# Shaping a nanobody against an Achromobacter immunity protein

The target is a contact-dependent growth inhibition system immunity protein from Achromobacter: MKDKKFDALGQLLGCYFHQDWPEEFATEELALSAILKAEPKDYLLRAAMEIDAILAAEMNDDELKVFMVEVLGCYFDPTYSGERPAHWLTRVQVLLMSNSAQI

The starting nanobody is: QVQLQESGGGLVEAGGSLRLSCLGSGLDFDLTATGWFRQAPGKEREFVASISSTGSITNYADSVKGRFTISRDNAKNTVYLQMSSLKPEDTAVYYCAGLDDDSDLVWGQGTQVTVSS

Modelled complex:
Amino acid sequence: MKDKKFDALGQLLGCYFHQDWPEEFATEELALSAILKAEPKDYLLRAAMEIDAILAAEMNDDELKVFMVEVLGCYFDPTYSGERPAHWLTRVQVLLMSNSAQI
Amino acid sequence: QVQLQESGGGLVEAGGSLRLSCLGSGLDFDLTATGWFRQAPGKEREFVASISSTGSITNYADSVKGRFTISRDNAKNTVYLQMSSLKPEDTAVYYCAGLDDDSDLVWGQGTQVTVSS
Repeated sequence: MKDKKFDALGQLLGCYFHQDWPEEFATEELALSAILKAEPKDYLLRAAMEIDAILAAEMNDDELKVFMVEVLGCYFDPTYSGERPAHWLTRVQVLLMSNSAQI
Repeated sequence: QVQLQESGGGLVEAGGSLRLSCLGSGLDFDLTATGWFRQAPGKEREFVASISSTGSITNYADSVKGRFTISRDNAKNTVYLQMSSLKPEDTAVYYCAGLDDDSDLVWGQGTQVTVSS
């Protein structure tokens, strides 16, 4: 049984922010740039809209950190730089939406 | 079956205003984000504005910031784009997009906006 609800976001964040992501990307910004350059624009748009469902669930920071790892496969932890997970996801949503126009 | 239907396009002089509507049928906008996009002849489709399912988060392309306002009325299952201070460069077909109940991307058919100089 497959849940498609976060399929696009999980593909993007899970493939690039995998468990060993710092070995592949020197910074979070480089990983995000690689997503924008390499991934299909329809995936960027779908992922941006999937983030809305996550933010609407109003999870607290601890719940979001667990969700990012367990559901999205995303091992980037924005709290190491003092950024709340919801704030980071909001910035990612804006970035993906702005770069999804070429469908 | 989820469908998005744009309306409110037309011909307007530079400096004028239009209000676009995106009506969802079979779609509960309270549960999804909605975006406005536009495509001018011979150009790639570009992002214009987006609004979260609750309306609390909005985003705008730099080219429209300060001139366009996105809003929503969830009781009417409708998202609006209020366009002011229109320029000839705003001439395009305007599309709205959202996700259906299966998280598949859905686009409307588009509404033409033409701004004369």

The site is mostly helical, with hydrophobic target residues L45, M49, V94 and M97 alongside charged K4, R46 and D52. The nanobody meets it with its three CDR loops and its framework. Numbering is sequential along each chain, with no antibody scheme, and residues belong to the binder unless marked as the target's.

Every structure and outcome here comes from computation, and none is measured in a lab. Each mutant is made from, and compared with, the best design so far, called the incumbent.

## CDR2 and the length of CDR3

Which binds more strongly, the incumbent or a mutant with T to K at position 54?

Prediction: The mutant appears stronger and becomes the incumbent. T54 has no steady contact, whereas the long, positive lysine forms a salt bridge with target E58, rests against target A56 and hydrogen-bonds to its backbone. S103 also gains a bond to the backbone of target K5.

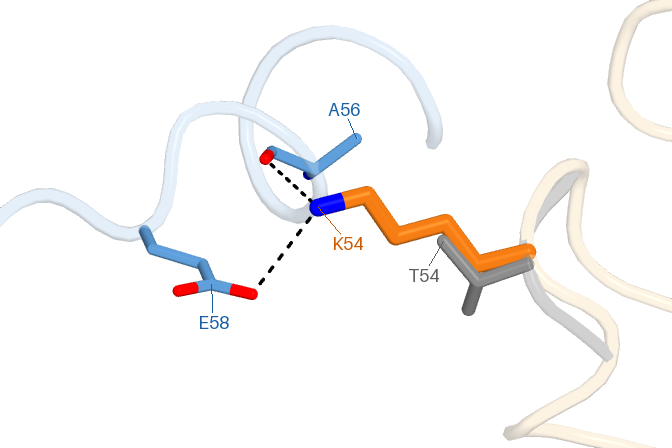
T to K at position 54 near target A56 and E58, with the old side chain gray, the new one orange and target residues blue. The close-ups each come from a single predicted structure, whose polar contacts are dashed; a bond that most other predictions lack is treated as absent in the text.

How would G to V at position 98, with D to E at position 102, change the interaction?

Prediction: They would weaken it. Position 98 still only grazes target M49, and E102 hardly reaches target K4. L99 gains contact with target E50, but K54 loses its backbone bond to target A56, which may matter more.

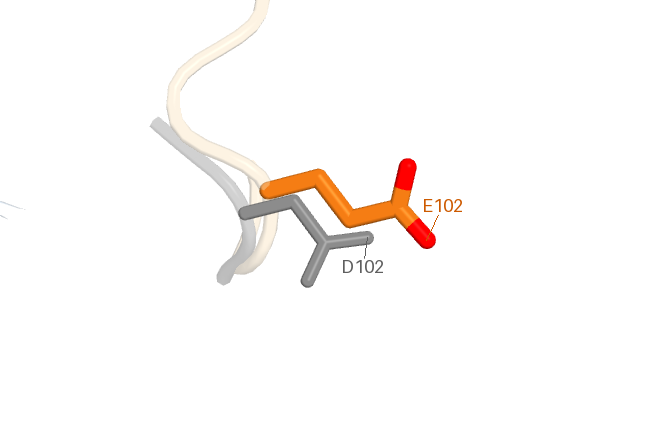
D to E at position 102, with no target residue close enough to show.

Does L to F at position 99 gain or lose affinity?

Prediction: It loses a great deal. L99 lies against target R46 and M49, and the mutant cannot be placed reliably. The rigid ring may not fit where leucine does.

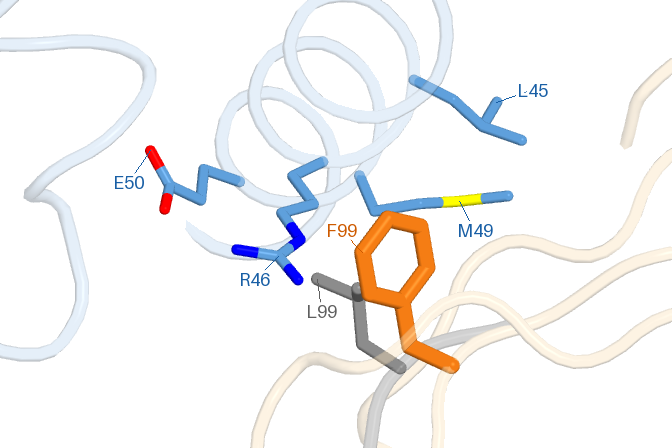
L to F at position 99, with target L45, R46, M49 and E50.

Tighter or looser binding after D to S at position 30 and S to N at position 103?

Prediction: Neither, really, so the incumbent stays. Position 30 has no steady contact either way. N103 keeps serine's contacts with target K5 and trades a hydrogen bond to target R46 for one to target E50, apparently an even exchange.

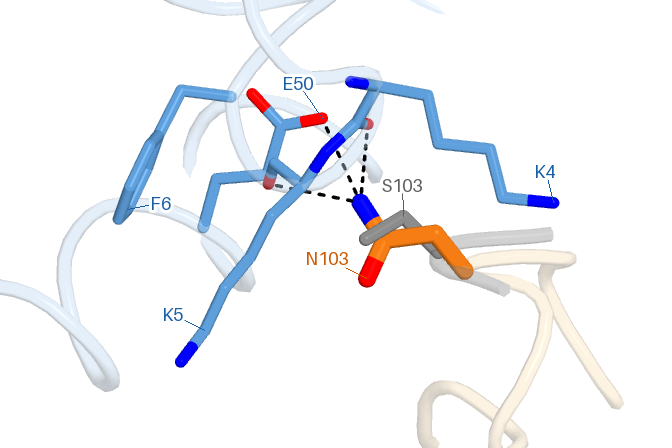
S to N at position 103, with target K4, K5, F6 and E50.

Which ranks higher, the incumbent or A to Y at position 97 plus D to Q at position 101?

Prediction: The incumbent binds far more strongly. A97 only brushes target M49 and D101 has no steady partner, yet the mutant finds no convincing binding mode. Tyrosine may crowd the base of CDR3, though neither mutation is tested alone.

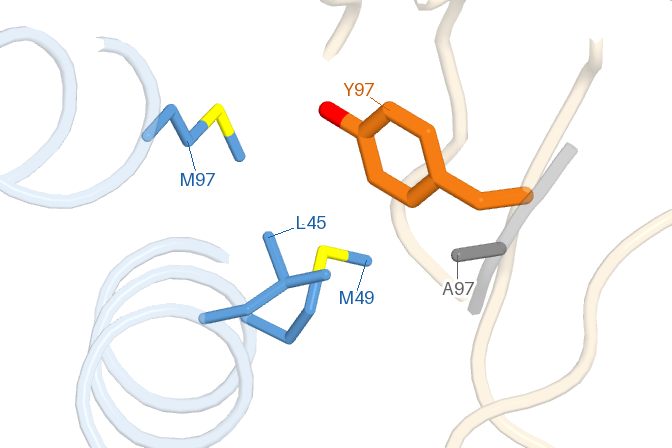
A to Y at position 97, with target L45, M49 and M97.

What would F to L at position 29 and S to W at position 103 do to the interaction?

Prediction: They would strengthen it, and both carry forward. Position 29 remains without steady contact. W103 gives up serine's hydrogen bonds but spreads across target K4, K5, E50 and A53, suggesting that broad packing pays here. D104 gains packing with target K4, while L99 loses it with target R46.

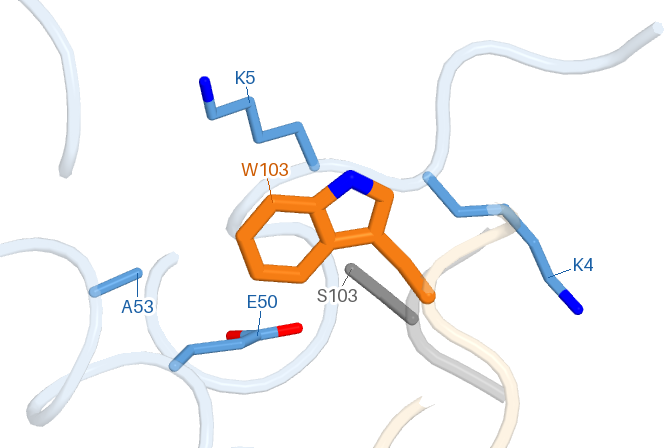
S to W at position 103, with target K4, K5, E50 and A53.

## Around target M49, D52 and K4

Is affinity gained or lost with A to M at position 33, S to D at position 50 and S to R at position 53?

Prediction: It is gained, and all three join the incumbent. M33 keeps alanine's hold on target D52 and extends to target M49, Q93 and M97. R53 replaces a hydrogen bond to target D52 with a salt bridge and lies along target A53 and A56. D50 touches target M97 as serine does. Hydrophobic filling and charge pairing plausibly both help.

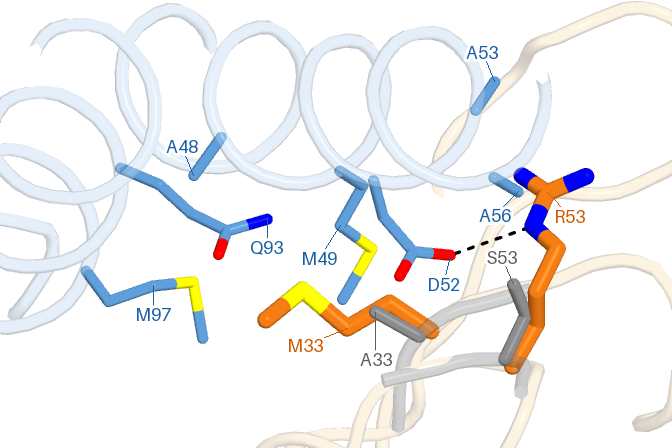
A to M at position 33 and S to R at position 53, with target residues including M49, D52, A56 and M97.

Tighter or looser after K to N at position 54, A to Y at position 97 and G to F at position 98?

Prediction: Much looser, with no dependable placement. Asparagine cannot reproduce lysine's salt bridge to target E58, and two rings replace small residues that skim target M49. Either change could contribute.

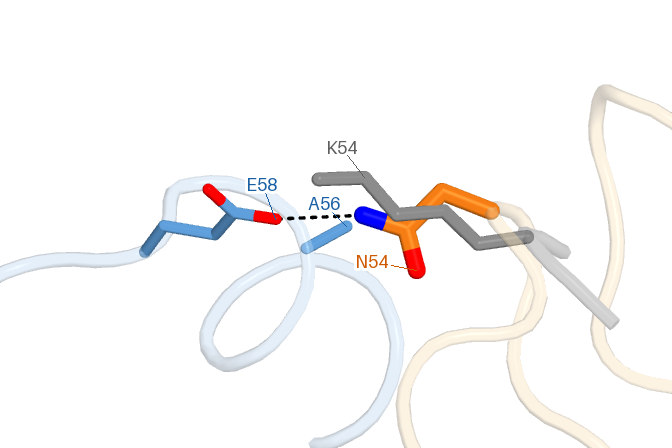
K to N at position 54, with target A56 and E58.

Which binds better, the incumbent or D to E at position 50 plus L to P at position 99?

Prediction: The incumbent, by a wide margin. D50 meets target M97 and L99 meets target R46 and M49, while the mutant's position on the target is uncertain. Proline may distort CDR3, or the longer glutamate may fit poorly.

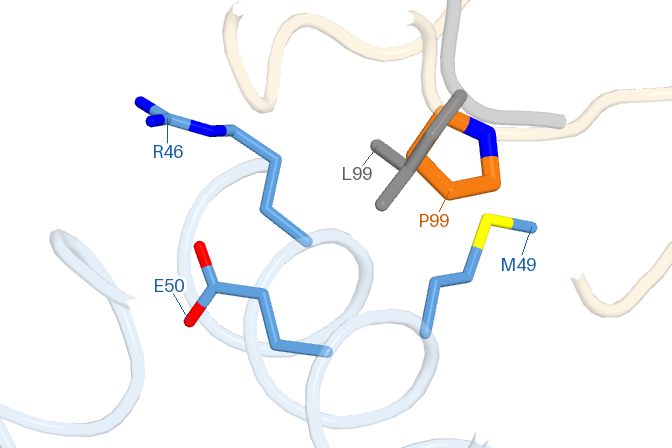
L to P at position 99, laid onto the incumbent's pose, with target R46, M49 and E50.

How would D to N at position 104 change the interaction?

Prediction: It likely wouldn't, and D104 stays. A hydrogen bond to target K4 replaces the salt bridge and packing, so the negative charge seems dispensable.

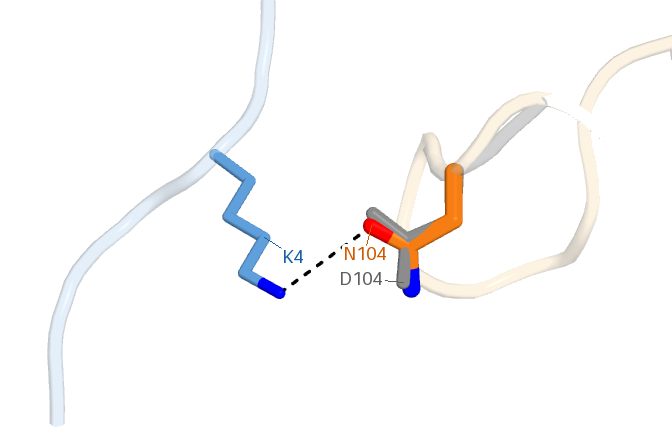
D to N at position 104, with target K4.

Does a mutant with M to I at position 33 and W to S at position 103 gain or lose affinity?

Prediction: It loses heavily, and no reliable complex emerges. M33 spans target M49 to M97, and W103 covers target K4, K5, F6, E50 and A53. Shortening both probably strips packing from two patches at once.

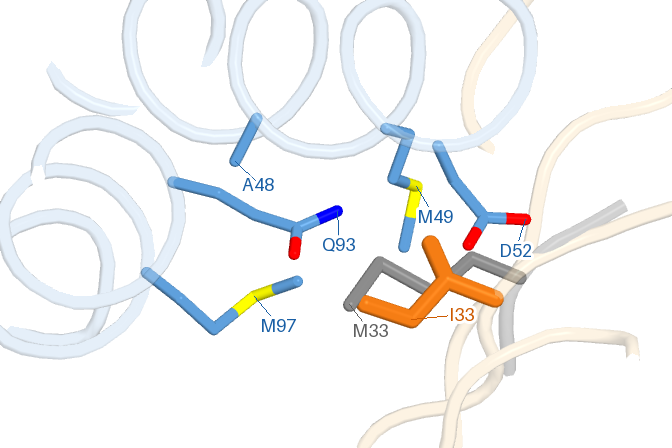
M to I at position 33, with target A48, M49, D52, Q93 and M97.

Tighter or looser after M to Q at position 33, N to T at position 59 and D to Q at position 104?

Prediction: Looser. Polar Q33 loses target Q93 and M97, Q104 loses the salt bridge to target K4, and position 59 still just grazes target V94. F37 and E44 also part from target M97 and I103, respectively. The three effects cannot be separated.

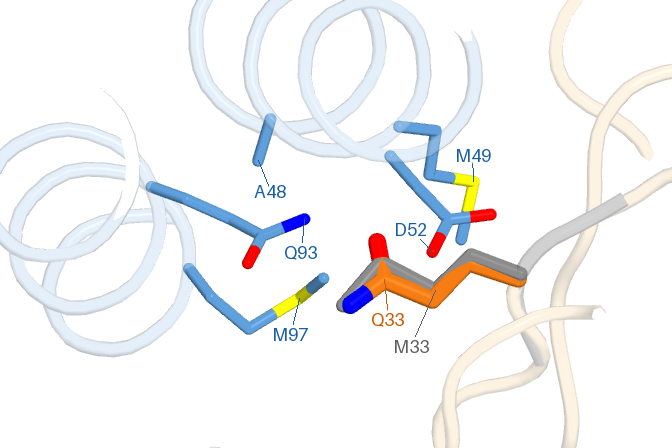
M to Q at position 33, with target A48, M49, D52, Q93 and M97.

Which is stronger, the incumbent or M to T at position 33?

Prediction: The incumbent binds more strongly. Threonine adds a hydrogen bond to target D52 but falls short of target Q93 and M97, and F37 loses target M97 too. This single mutation suggests that methionine's reach outweighs an extra polar bond.

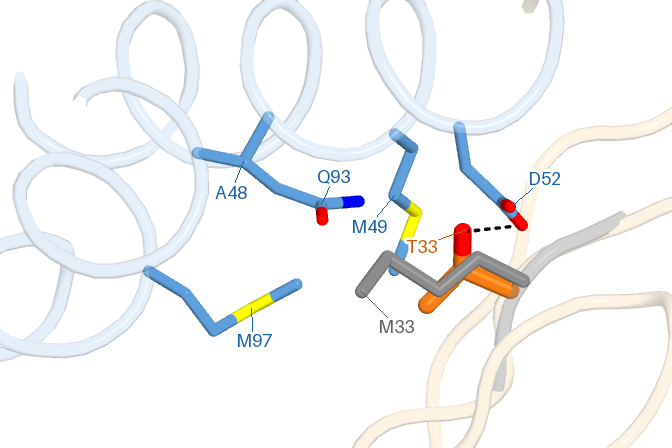
M to T at position 33, with target A48, M49, D52, Q93 and M97.

## The CDR2 face and position 105 of CDR3

How would D to N at position 50 and K to R at position 54 affect binding?

Prediction: They would weaken it. N50 still meets target M97, and R54 retains lysine's contacts with target A56 and E58. M33 shifts from target Q93 to target A48, but the contacts offer no clear explanation.

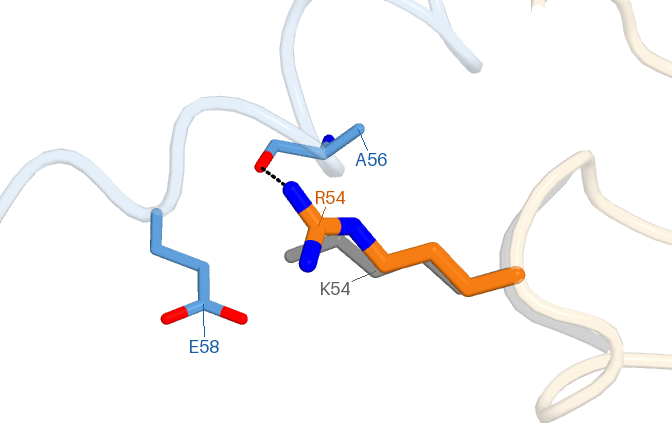
K to R at position 54, with target A56 and E58.

Does affinity rise or fall with D to Y at position 50, S to Y at position 52 and D to Y at position 102?

Prediction: It falls sharply. Y50 keeps target M97, Y52 packs against and hydrogen-bonds to target Q93, and Y102 has no steady partner. Meanwhile M33 loses target Q93 and K54 loses its backbone bond to target A56, so the added bulk may displace useful contacts.

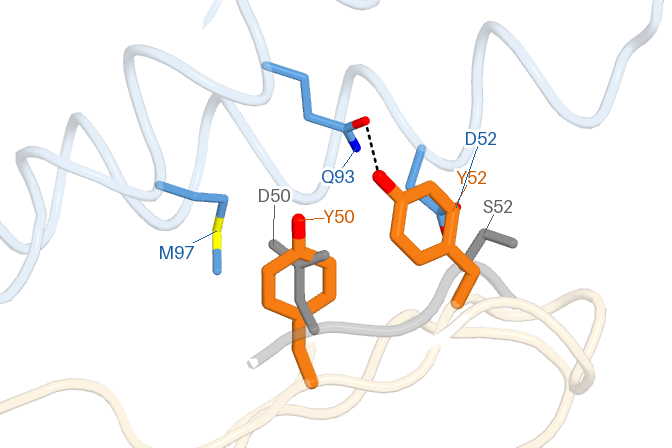
D to Y at position 50 and S to Y at position 52, with target D52, Q93 and M97.

Tighter or looser after I to F at position 57 and L to I at position 105?

Prediction: Tighter, and this mutant becomes the incumbent. Where I57 has no steady contact, the ring reaches target T90 and V94. I105 keeps target L45, R46 and M49 but leaves target D42. N59 settles against target V94, and R45 replaces E44 against target I103. The new hydrophobic packing may help, though neither mutation is isolated.

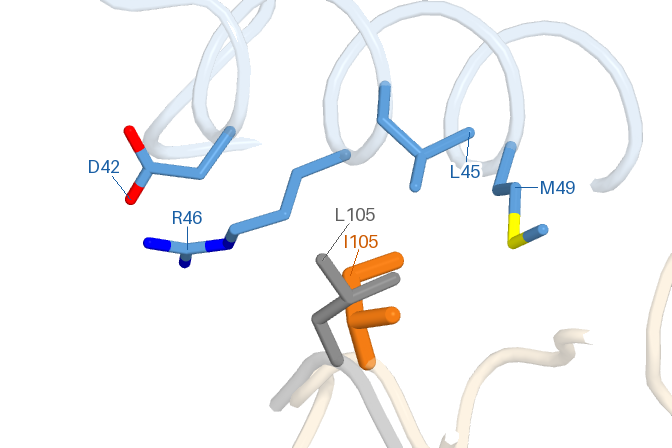
L to I at position 105, with target D42, L45, R46 and M49.

Which binds more strongly, the incumbent or F to L at position 57?

Prediction: Neither; they look equivalent, and F57 stays. Leucine only skims target L55 and T90, so the ring's packing against target T90 and V94 appears unnecessary.

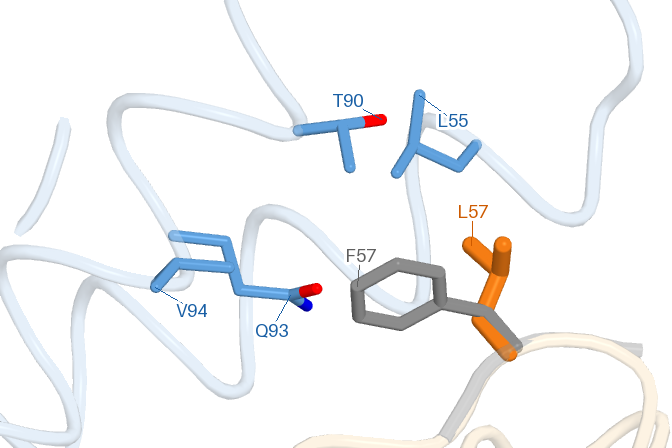
F to L at position 57, with target L55, T90, Q93 and V94.

How would R to L at position 53 and I to V at position 105 change the interaction?

Prediction: They would weaken it greatly. L53 loses the salt bridge to target D52 and contact with target A53, while the shorter V105 loses target M49. M33's backbone bond to target D52 and W103's packing with target K4 also go. Lost charge pairing and lost packing may both contribute.

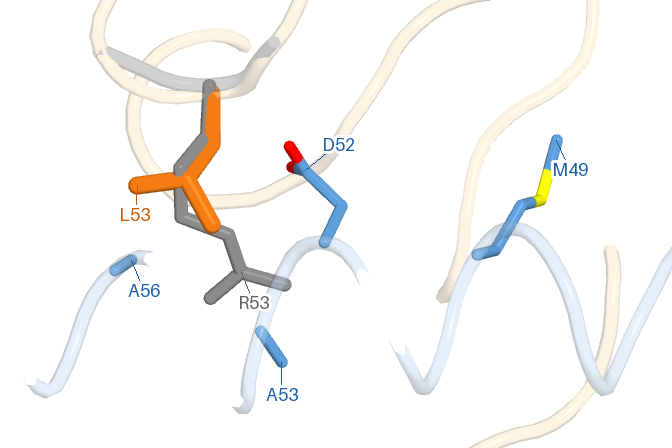
R to L at position 53, with target M49, D52, A53 and A56.

## The whole interface

The best design overall, predicted to bind far better than the start, carries L29, M33, D50, R53, K54, F57, W103 and I105: QVQLQESGGGLVEAGGSLRLSCLGSGLDLDLTMTGWFRQAPGKEREFVADISRKGSFTNYADSVKGRFTISRDNAKNTVYLQMSSLKPEDTAVYYCAGLDDDWDIVWGQGTQVTVSS

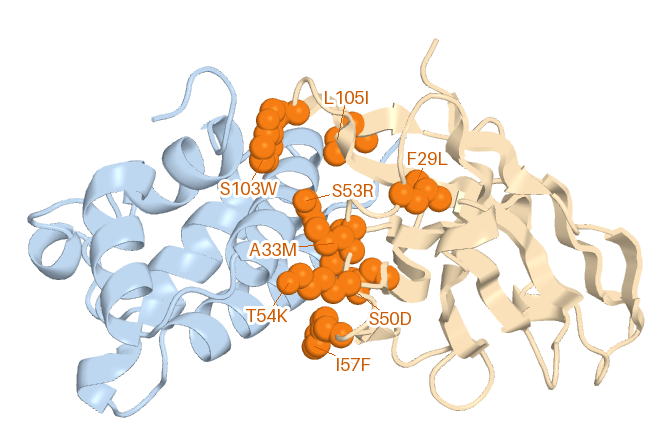
The final complex, with the target pale blue, the binder pale orange and side chains that differ from the start as orange spheres.

The predictions favor a hydrophobic center with matched charges beside it. Position 33 does best with long, flexible methionine linking target M49 and M97. Aliphatic L99 and I105 cover target M49, while framework F37, F47 and W107 between them cover target L45 and M97. Positive R53 and K54 pair with target D52 and E58, and a broad aromatic at 103 suits the patch around target K4 and K5. Several of these residues arrive together, so their individual shares remain uncertain.

There is modelled latitude for leucine at 57 and asparagine at 104. The predictions disfavor shorter or polar residues at 33 and phenylalanine at 99. Judging from combined mutations, they also favor keeping 97 and 98 small, avoiding proline at 99 and paired tyrosines at 50 and 52, and preserving the positive charges at 53 and 54.